# A nanobody against 2-isopropylmalate synthase

Our target was 2-isopropylmalate synthase from Enterobacteriaceae.

Target sequence: MARIKTAPRQLLDYRTESQADGSLQLWARIQTQDGVITLQGKGNGLLSAAADAIKSRFALTLSIEDYHEHTLGRHSESRSAAYIRCIFRQGASHWGTGIDNDVSRASLQALLNALPVG

Starting nanobody, numbered sequentially: QVQLVESGGGLVQPGGRLRLSCAASGFTEPVLFYQWYRQSPGTERELVAAILVGIGITDYGDSVKGRFTISRDNAKTTVYLEMNSLKPEDTATYYCSALDDIGEYWGRGTQVTVSS

Structure prediction before any mutation:
Amino acid sequence: MARIKTAPRQLLDYRTESQADGSLQLWARIQTQDGVITLQGKGNGLLSAAADAIKSRFALTLSIEDYHEHTLGRHSESRSAAYIRCIFRQGASHWGTGIDNDVSRASLQALLNALPVG
Amino acid sequence: QVQLVESGGGLVQPGGRLRLSCAASGFTEPVLFYQWYRQSPGTERELVAAILVGIGITDYGDSVKGRFTISRDNAKTTVYLEMNSLKPEDTATYYCSALDDIGEYWGRGTQVTVSS
């Protein structure tokens, strides 16, 4: 019998704004075990802004090392799958995945799912 | 009910070979991702190998590149880890993990010990 762990951090919604300096500002609401938290961060794109937000909110060292995405399905009901590998302190590495009909949401969820559990 | 059962571990001499198997069953959703990770007591788990099912990409930890290979059978119910040129630092419990859109699943692990 396999052990299971459901995603401990679920993206509720997010918003971005382009800044005057060309960077992207991100705000995201995340469902956790302890309630809803807000992340905010800034970067040169969605994932770098999200990584900045995560580093700030959780005091983590992280680097996004791989990103892949593709469509699931063959018709107008296509969804996107995103896969992200992160490296953390001490060289620990984790993959996370996300599925959503919006590739940006799939990618953000994948990043959240790559974080250390626990 | 989802099951992931690792097998194929054991005691082997440095320079030896092993093939680990992970029998996967009971999934009601497509599996997106399989991985092997390993852990020694007192350490954090380390990614060994991953296979992203939908796009056929494989990935490996730096310490095992060129020595280990992840693969799946034609029926896609068993995932393998071929381990060549084994070193004492490969000694660990090896776990098979699978992810679908519900969550991450893992087995109980199989022990690999590389020693003279």

Every structure and binding outcome here was predicted by computer, and none was measured.

## 1. G103->E

For the G103->E mutant, we expected weaker binding than for the starting design, our first reference. The binder's G103, in CDR3, had only grazed target K5. With glutamate there, the complex could not be placed reliably, so we had no new contacts to explain the loss.

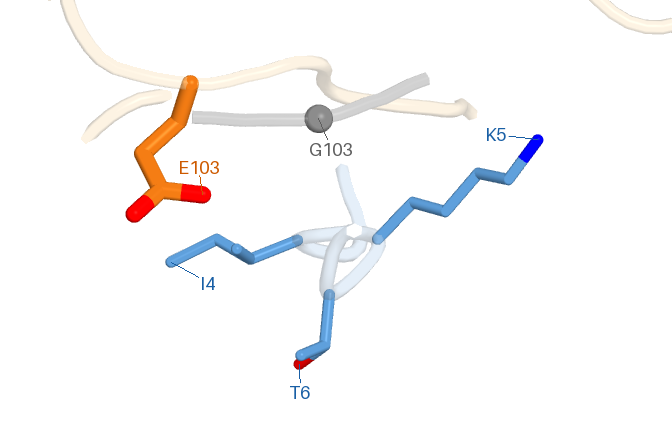
G103->E near target I4, K5 and T6, with the old side chain in gray, the new one in orange and target residues in blue. Dashes in these pictures mark polar contacts in a single prediction; the description keeps to bonds found in a majority of the models.

## 2. I55->S

The I55->S form was predicted to grip the target less tightly than the reference. In CDR2, the binder's isoleucine had rested against target H68 and H70. Serine offers those rings much less surface, which may have mattered, although the mutant's position on the target was too uncertain to tell.

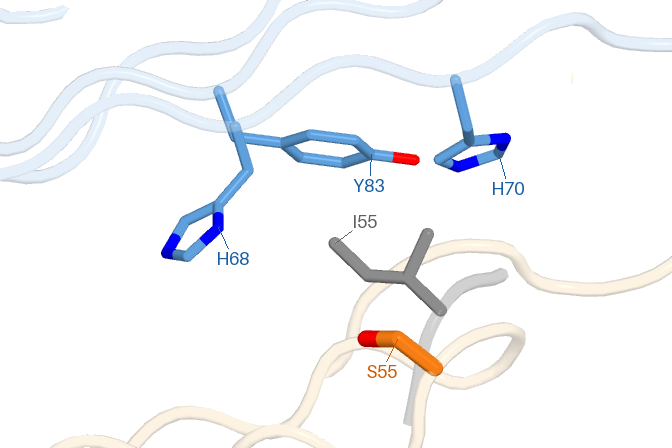
I55->S beside target H68, H70 and Y83.

## 3. L99->Q

According to the prediction, L99->Q made the binder better at holding the target. The CDR3 leucine had simply leaned on target T97, whereas glutamine hydrogen-bonded to the target backbone at W95 and T97. An amide suits the exposed edge of a strand, and that probably explained the gain. Binder R45 and L47 also picked up target H94 and S93, respectively. This became our reference.

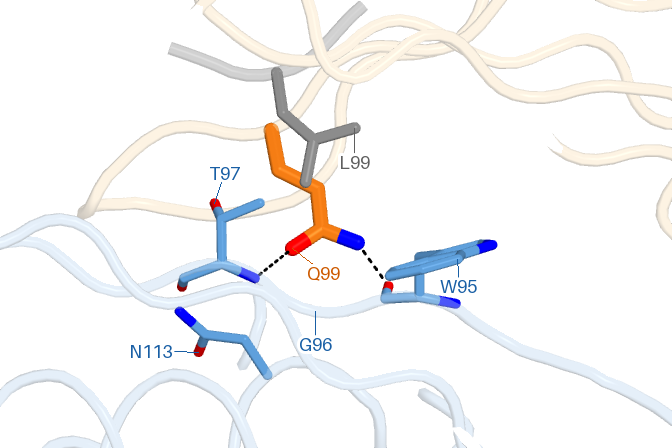
L99->Q with target W95, G96, T97 and N113.

## 4. F33->W

The short version for F33->W: likely much worse binding. In CDR1, the reference's phenylalanine had touched target Y83, W95 and T97, but tryptophan kept only T97. The binder's R45 and L47 lost their contacts too, though its D101 gained a salt bridge to target R79. Perhaps the larger ring did not fit and shifted the binder. We kept phenylalanine.

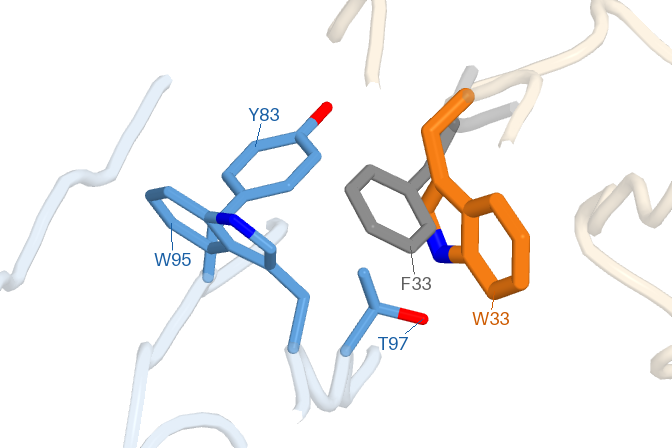
F33->W against target Y83, W95 and T97.

## 5. Q35->L/L52->K/I57->V/G103->N

With Q35->L/L52->K/I57->V/G103->N introduced, the predicted verdict was severe impairment. In the reference, binder L52 had nestled among target H68, Y83 and W95, and binder I57 against H68. The binder's Q35 had brushed target W95, and its G103 target K5 and A7. No dependable arrangement emerged for the mutant. Putting lysine's charge among aromatic rings was one suspect, but we could not separate the changes, and none was kept.

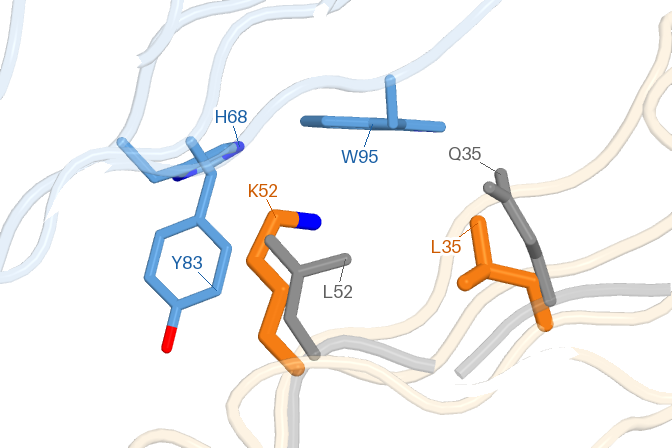
L52->K/Q35->L near target H68, Y83 and W95.

## 6. F33->L

For F33->L, we expected stronger binding than the reference's. Leucine gave up target Y83 but stayed against W95 and T97. Binder Y37 gained a hydrogen bond to the backbone of target S93, and binder E104 replaced R45 as the partner of target H94. Set beside the tryptophan result, this suggested that a smaller hydrophobic side chain let the surfaces settle together. We carried it forward.

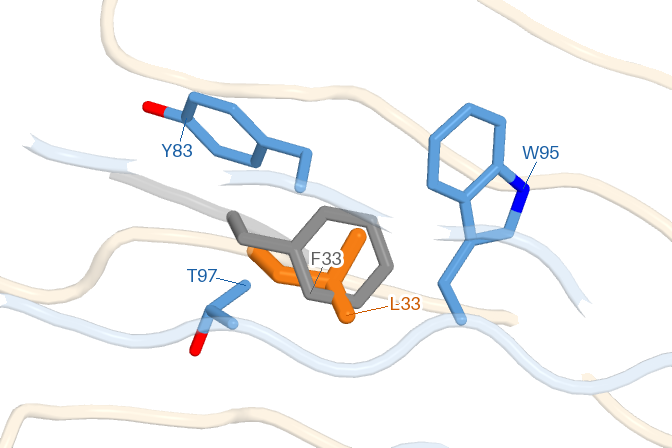
F33->L against target Y83, W95 and T97.

## 7. Q35->E

The Q35->E form gripped the target about as tightly as the reference in the prediction. Glutamate at this CDR1 position kept glutamine's contact with target W95 and added a hydrogen bond to its backbone. Meanwhile, binder Y37 lost its bond to target S93. The gain and loss may have cancelled, and glutamine stayed.

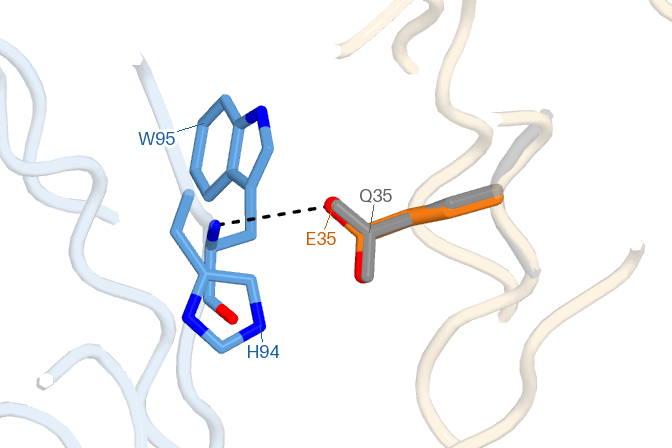
Q35->E beside target H94 and W95.

## 8. L52->N

According to the prediction, L52->N made the binder far worse at holding the target. The CDR2 leucine had spanned target H68, Y83 and W95, while asparagine reached only Y83, which binder L32 now touched as well. A plausible reading was that a polar amide sat among those rings without a hydrogen-bond partner to pay for shedding its water. We kept leucine.

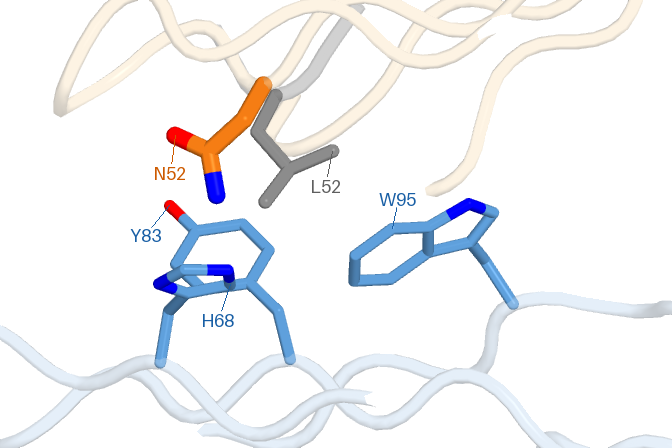
L52->N among target H68, Y83 and W95.

## 9. I102->M

The short version for I102->M: likely no change. This CDR3 isoleucine had only skimmed target A7 and Q10, and methionine only skimmed A7. With so little contact either way, exchanging hydrophobic side chains apparently mattered little. The reference stood.

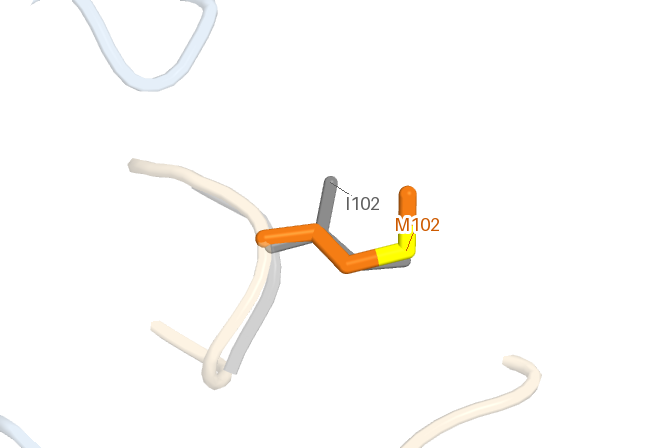
I102->M, with no target residue close enough to be drawn.

## 10. L52->G

With L52->G introduced, the predicted verdict was essentially no change, so we kept leucine. Now, glycine held none of leucine's contacts with target H68, Y83 and W95. But binder L32, I55 and I57 all closed in on Y83, although I55 let go of H68. Neighbors could apparently make up for an empty site, whereas asparagine may have both obstructed them and fitted poorly.

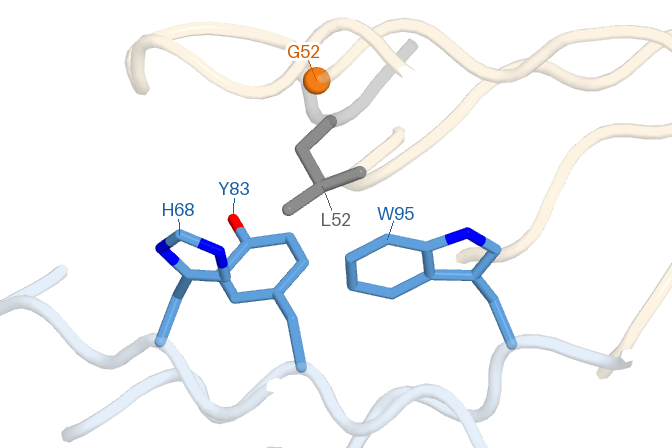
L52->G with target H68, Y83 and W95.

## 11. E104->T

For E104->T, we expected binding to be stronger than the reference's. The CDR3 glutamate had hydrogen-bonded to target H94 and paired backbone to backbone with target K5. Threonine dropped H94 and paired with T6 instead. Binder V2 gained contacts with target R3 as binder W106 lost its backbone bond there, and binder L32 reached target A81. Threonine favors extended strands, which may have suited this pairing. This became the reference.

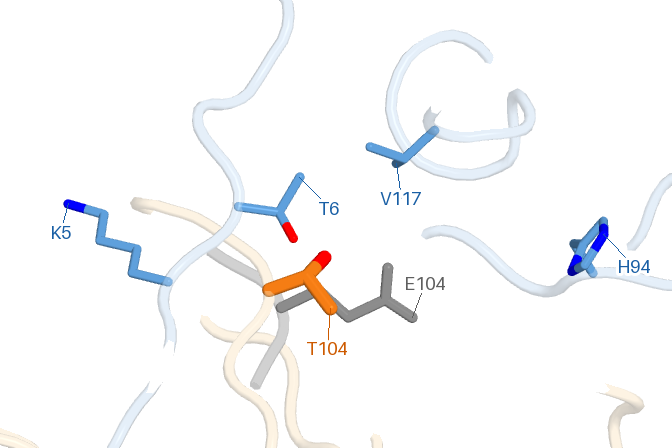
E104->T near target K5, T6, H94 and V117.

## 12. L52->I

The L52->I form was predicted to grip the target less tightly. Yet isoleucine touched target H68, Y83 and W95, just as leucine had. The differences lay farther off, where binder V2 moved from target R3 to A2, binder V5 lost target M1, and binder T104 paired with target K5. The local contacts did not explain the loss, and the reference stood.

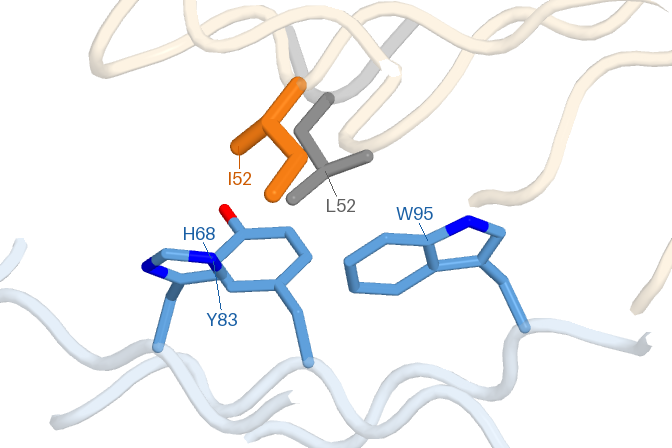
L52->I among target H68, Y83 and W95.

## 13. L32->S/L52->A/I102->L/G103->S

According to the prediction, L32->S/L52->A/I102->L/G103->S made the binder much worse at holding the target. In CDR1, binder L32 had covered target A81, Y83, T97 and I99; serine kept only T97, adding a hydrogen bond to it. The binder's A52 reached only target Y83, and its new CDR3 residues, like the old, made just glancing contacts. Shrinking both leucines may have removed too much hydrophobic surface, though no single change could be blamed. We kept none.

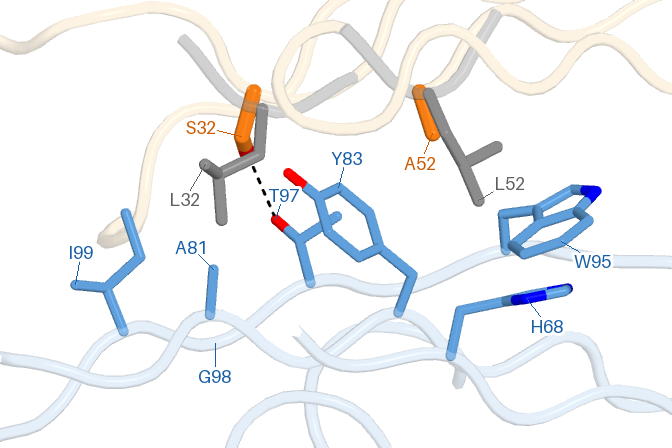
L32->S/L52->A with target H68, A81, Y83, W95, T97 and I99.

## 14. P30->I/L52->I/I55->T/D101->E

The short version for P30->I/L52->I/I55->T/D101->E: likely better binding. Binder P30 had brushed target R79 and I99, while its replacement made no lasting contact. Binder I52 kept target H68, Y83 and W95, and binder T55 kept H70 but released H68. Like the aspartate before it, binder E101 formed a salt bridge with target R79 and lay against I99. Elsewhere, binder Q99 added contact with target T97.

Notice that L52->I alone had been unfavorable, so either its companions outweighed it or its effect depended on them. The contacts did not say which change helped. All four went into the new reference.

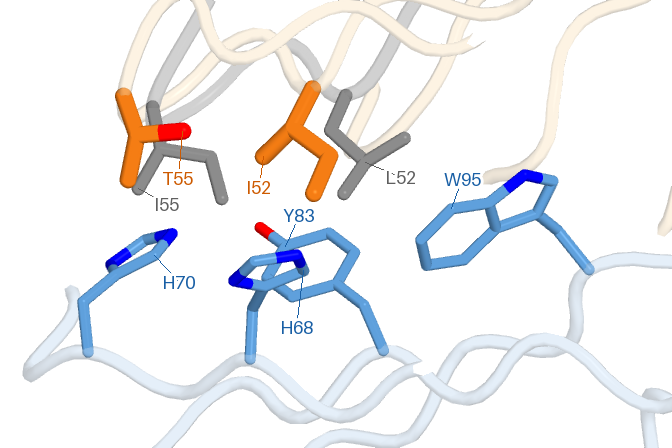
L52->I/I55->T beside target H68, H70, Y83 and W95.

## 15. T104->D

With T104->D introduced, the predicted verdict was impairment. In this reference, binder T104 paired with the backbone of target K5, and aspartate kept that bond. But binder I102 lost both its contact with target I4 and its backbone bond to A7. Aspartate is a poor strand former and may have loosened this stretch, even with a lysine nearby. Threonine stayed.

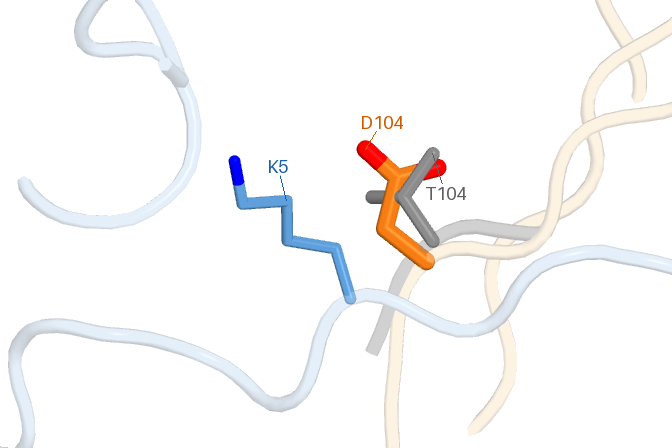
T104->D beside target K5.

## 16. G54->E

For G54->E, we expected binding on par with the reference's. The CDR2 glycine had been at the fringe of target H70, and glutamate lay properly against it, but binder I52 lost target W95. That looked like an even trade, and we kept glycine.

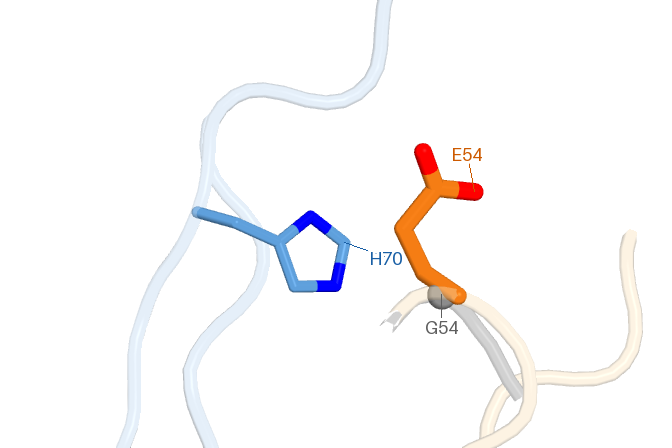
G54->E beside target H70.

## 17. T104->I

The T104->I form gripped the target far less tightly in the prediction. Isoleucine lost the backbone bond to target K5 and only grazed I4, K5 and N113. Binder I102 again lost target I4 and A7, and binder Y37 lost its hydrogen bond to target H94. Isoleucine also favors strands, so that preference could not be the whole story; threonine's small size and hydroxyl probably mattered too. The reference stood.

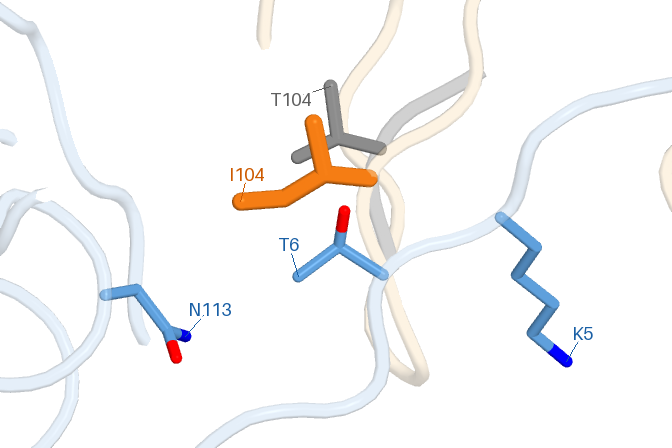
T104->I near target K5, T6 and N113.

## 18. L33->W

According to the prediction, L33->W made the binder far worse at holding the target. Leucine had sat against target W95 and T97, whereas tryptophan touched Y83 and W95. Binder L32 lost target T97 and met L72, while binder V2 and L4 came away from target A2. Once again, the large ring seemed to displace its surroundings, and we kept leucine.

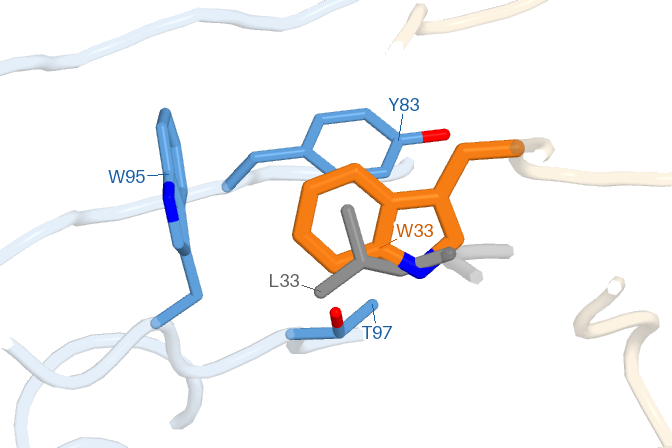
L33->W against target Y83, W95 and T97.

## What the predictions favored

The best design was mutant 14, carrying P30->I/F33->L/L52->I/I55->T/L99->Q/D101->E/E104->T. Its predicted binding was far better than the starting design's, and its interface was modelled with confidence.

Final sequence: QVQLVESGGGLVQPGGRLRLSCAASGFTEIVLLYQWYRQSPGTERELVAAIIVGTGITDYGDSVKGRFTISRDNAKTTVYLEMNSLKPEDTATYYCSAQDEIGTYWGRGTQVTVSS

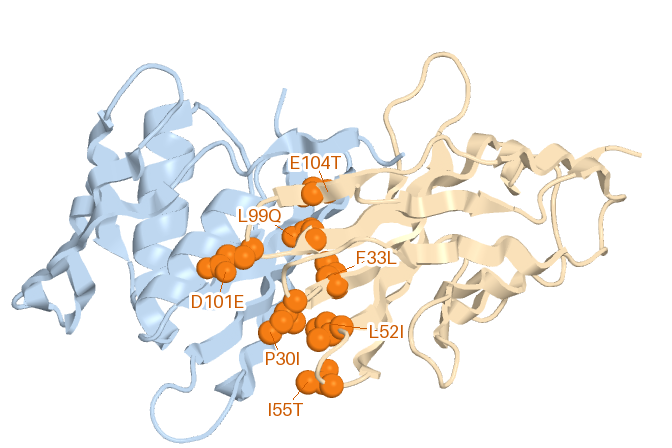
The whole final complex, with the target in pale blue, the binder in pale orange and side chains that differ from the start as orange spheres.

So what did this target want? First, the predictions favored hydrophobic cover for target H68, Y83, W95, T97 and I99, supplied by binder L32, L33, I52 and I57. Leucine did best at binder position 33. Position 52 took leucine, tolerated glycine, and carried isoleucine forward only alongside other changes.

Second, they favored polar partners for the target's strands. Binder Q99 bonded to the backbone at target W95 and T97, while binder I102, T104 and W106 paired with target A7, K5 and R3. Small, polar threonine did best at 104. Acidic binder residues D59 and E101 met target R85 and R79, although neither salt bridge was tested alone.

Finally, the predictions argued most strongly against tryptophan at binder position 33, asparagine at 52 and isoleucine at 104, and also against serine at 55, glutamate at 103 and aspartate at 104.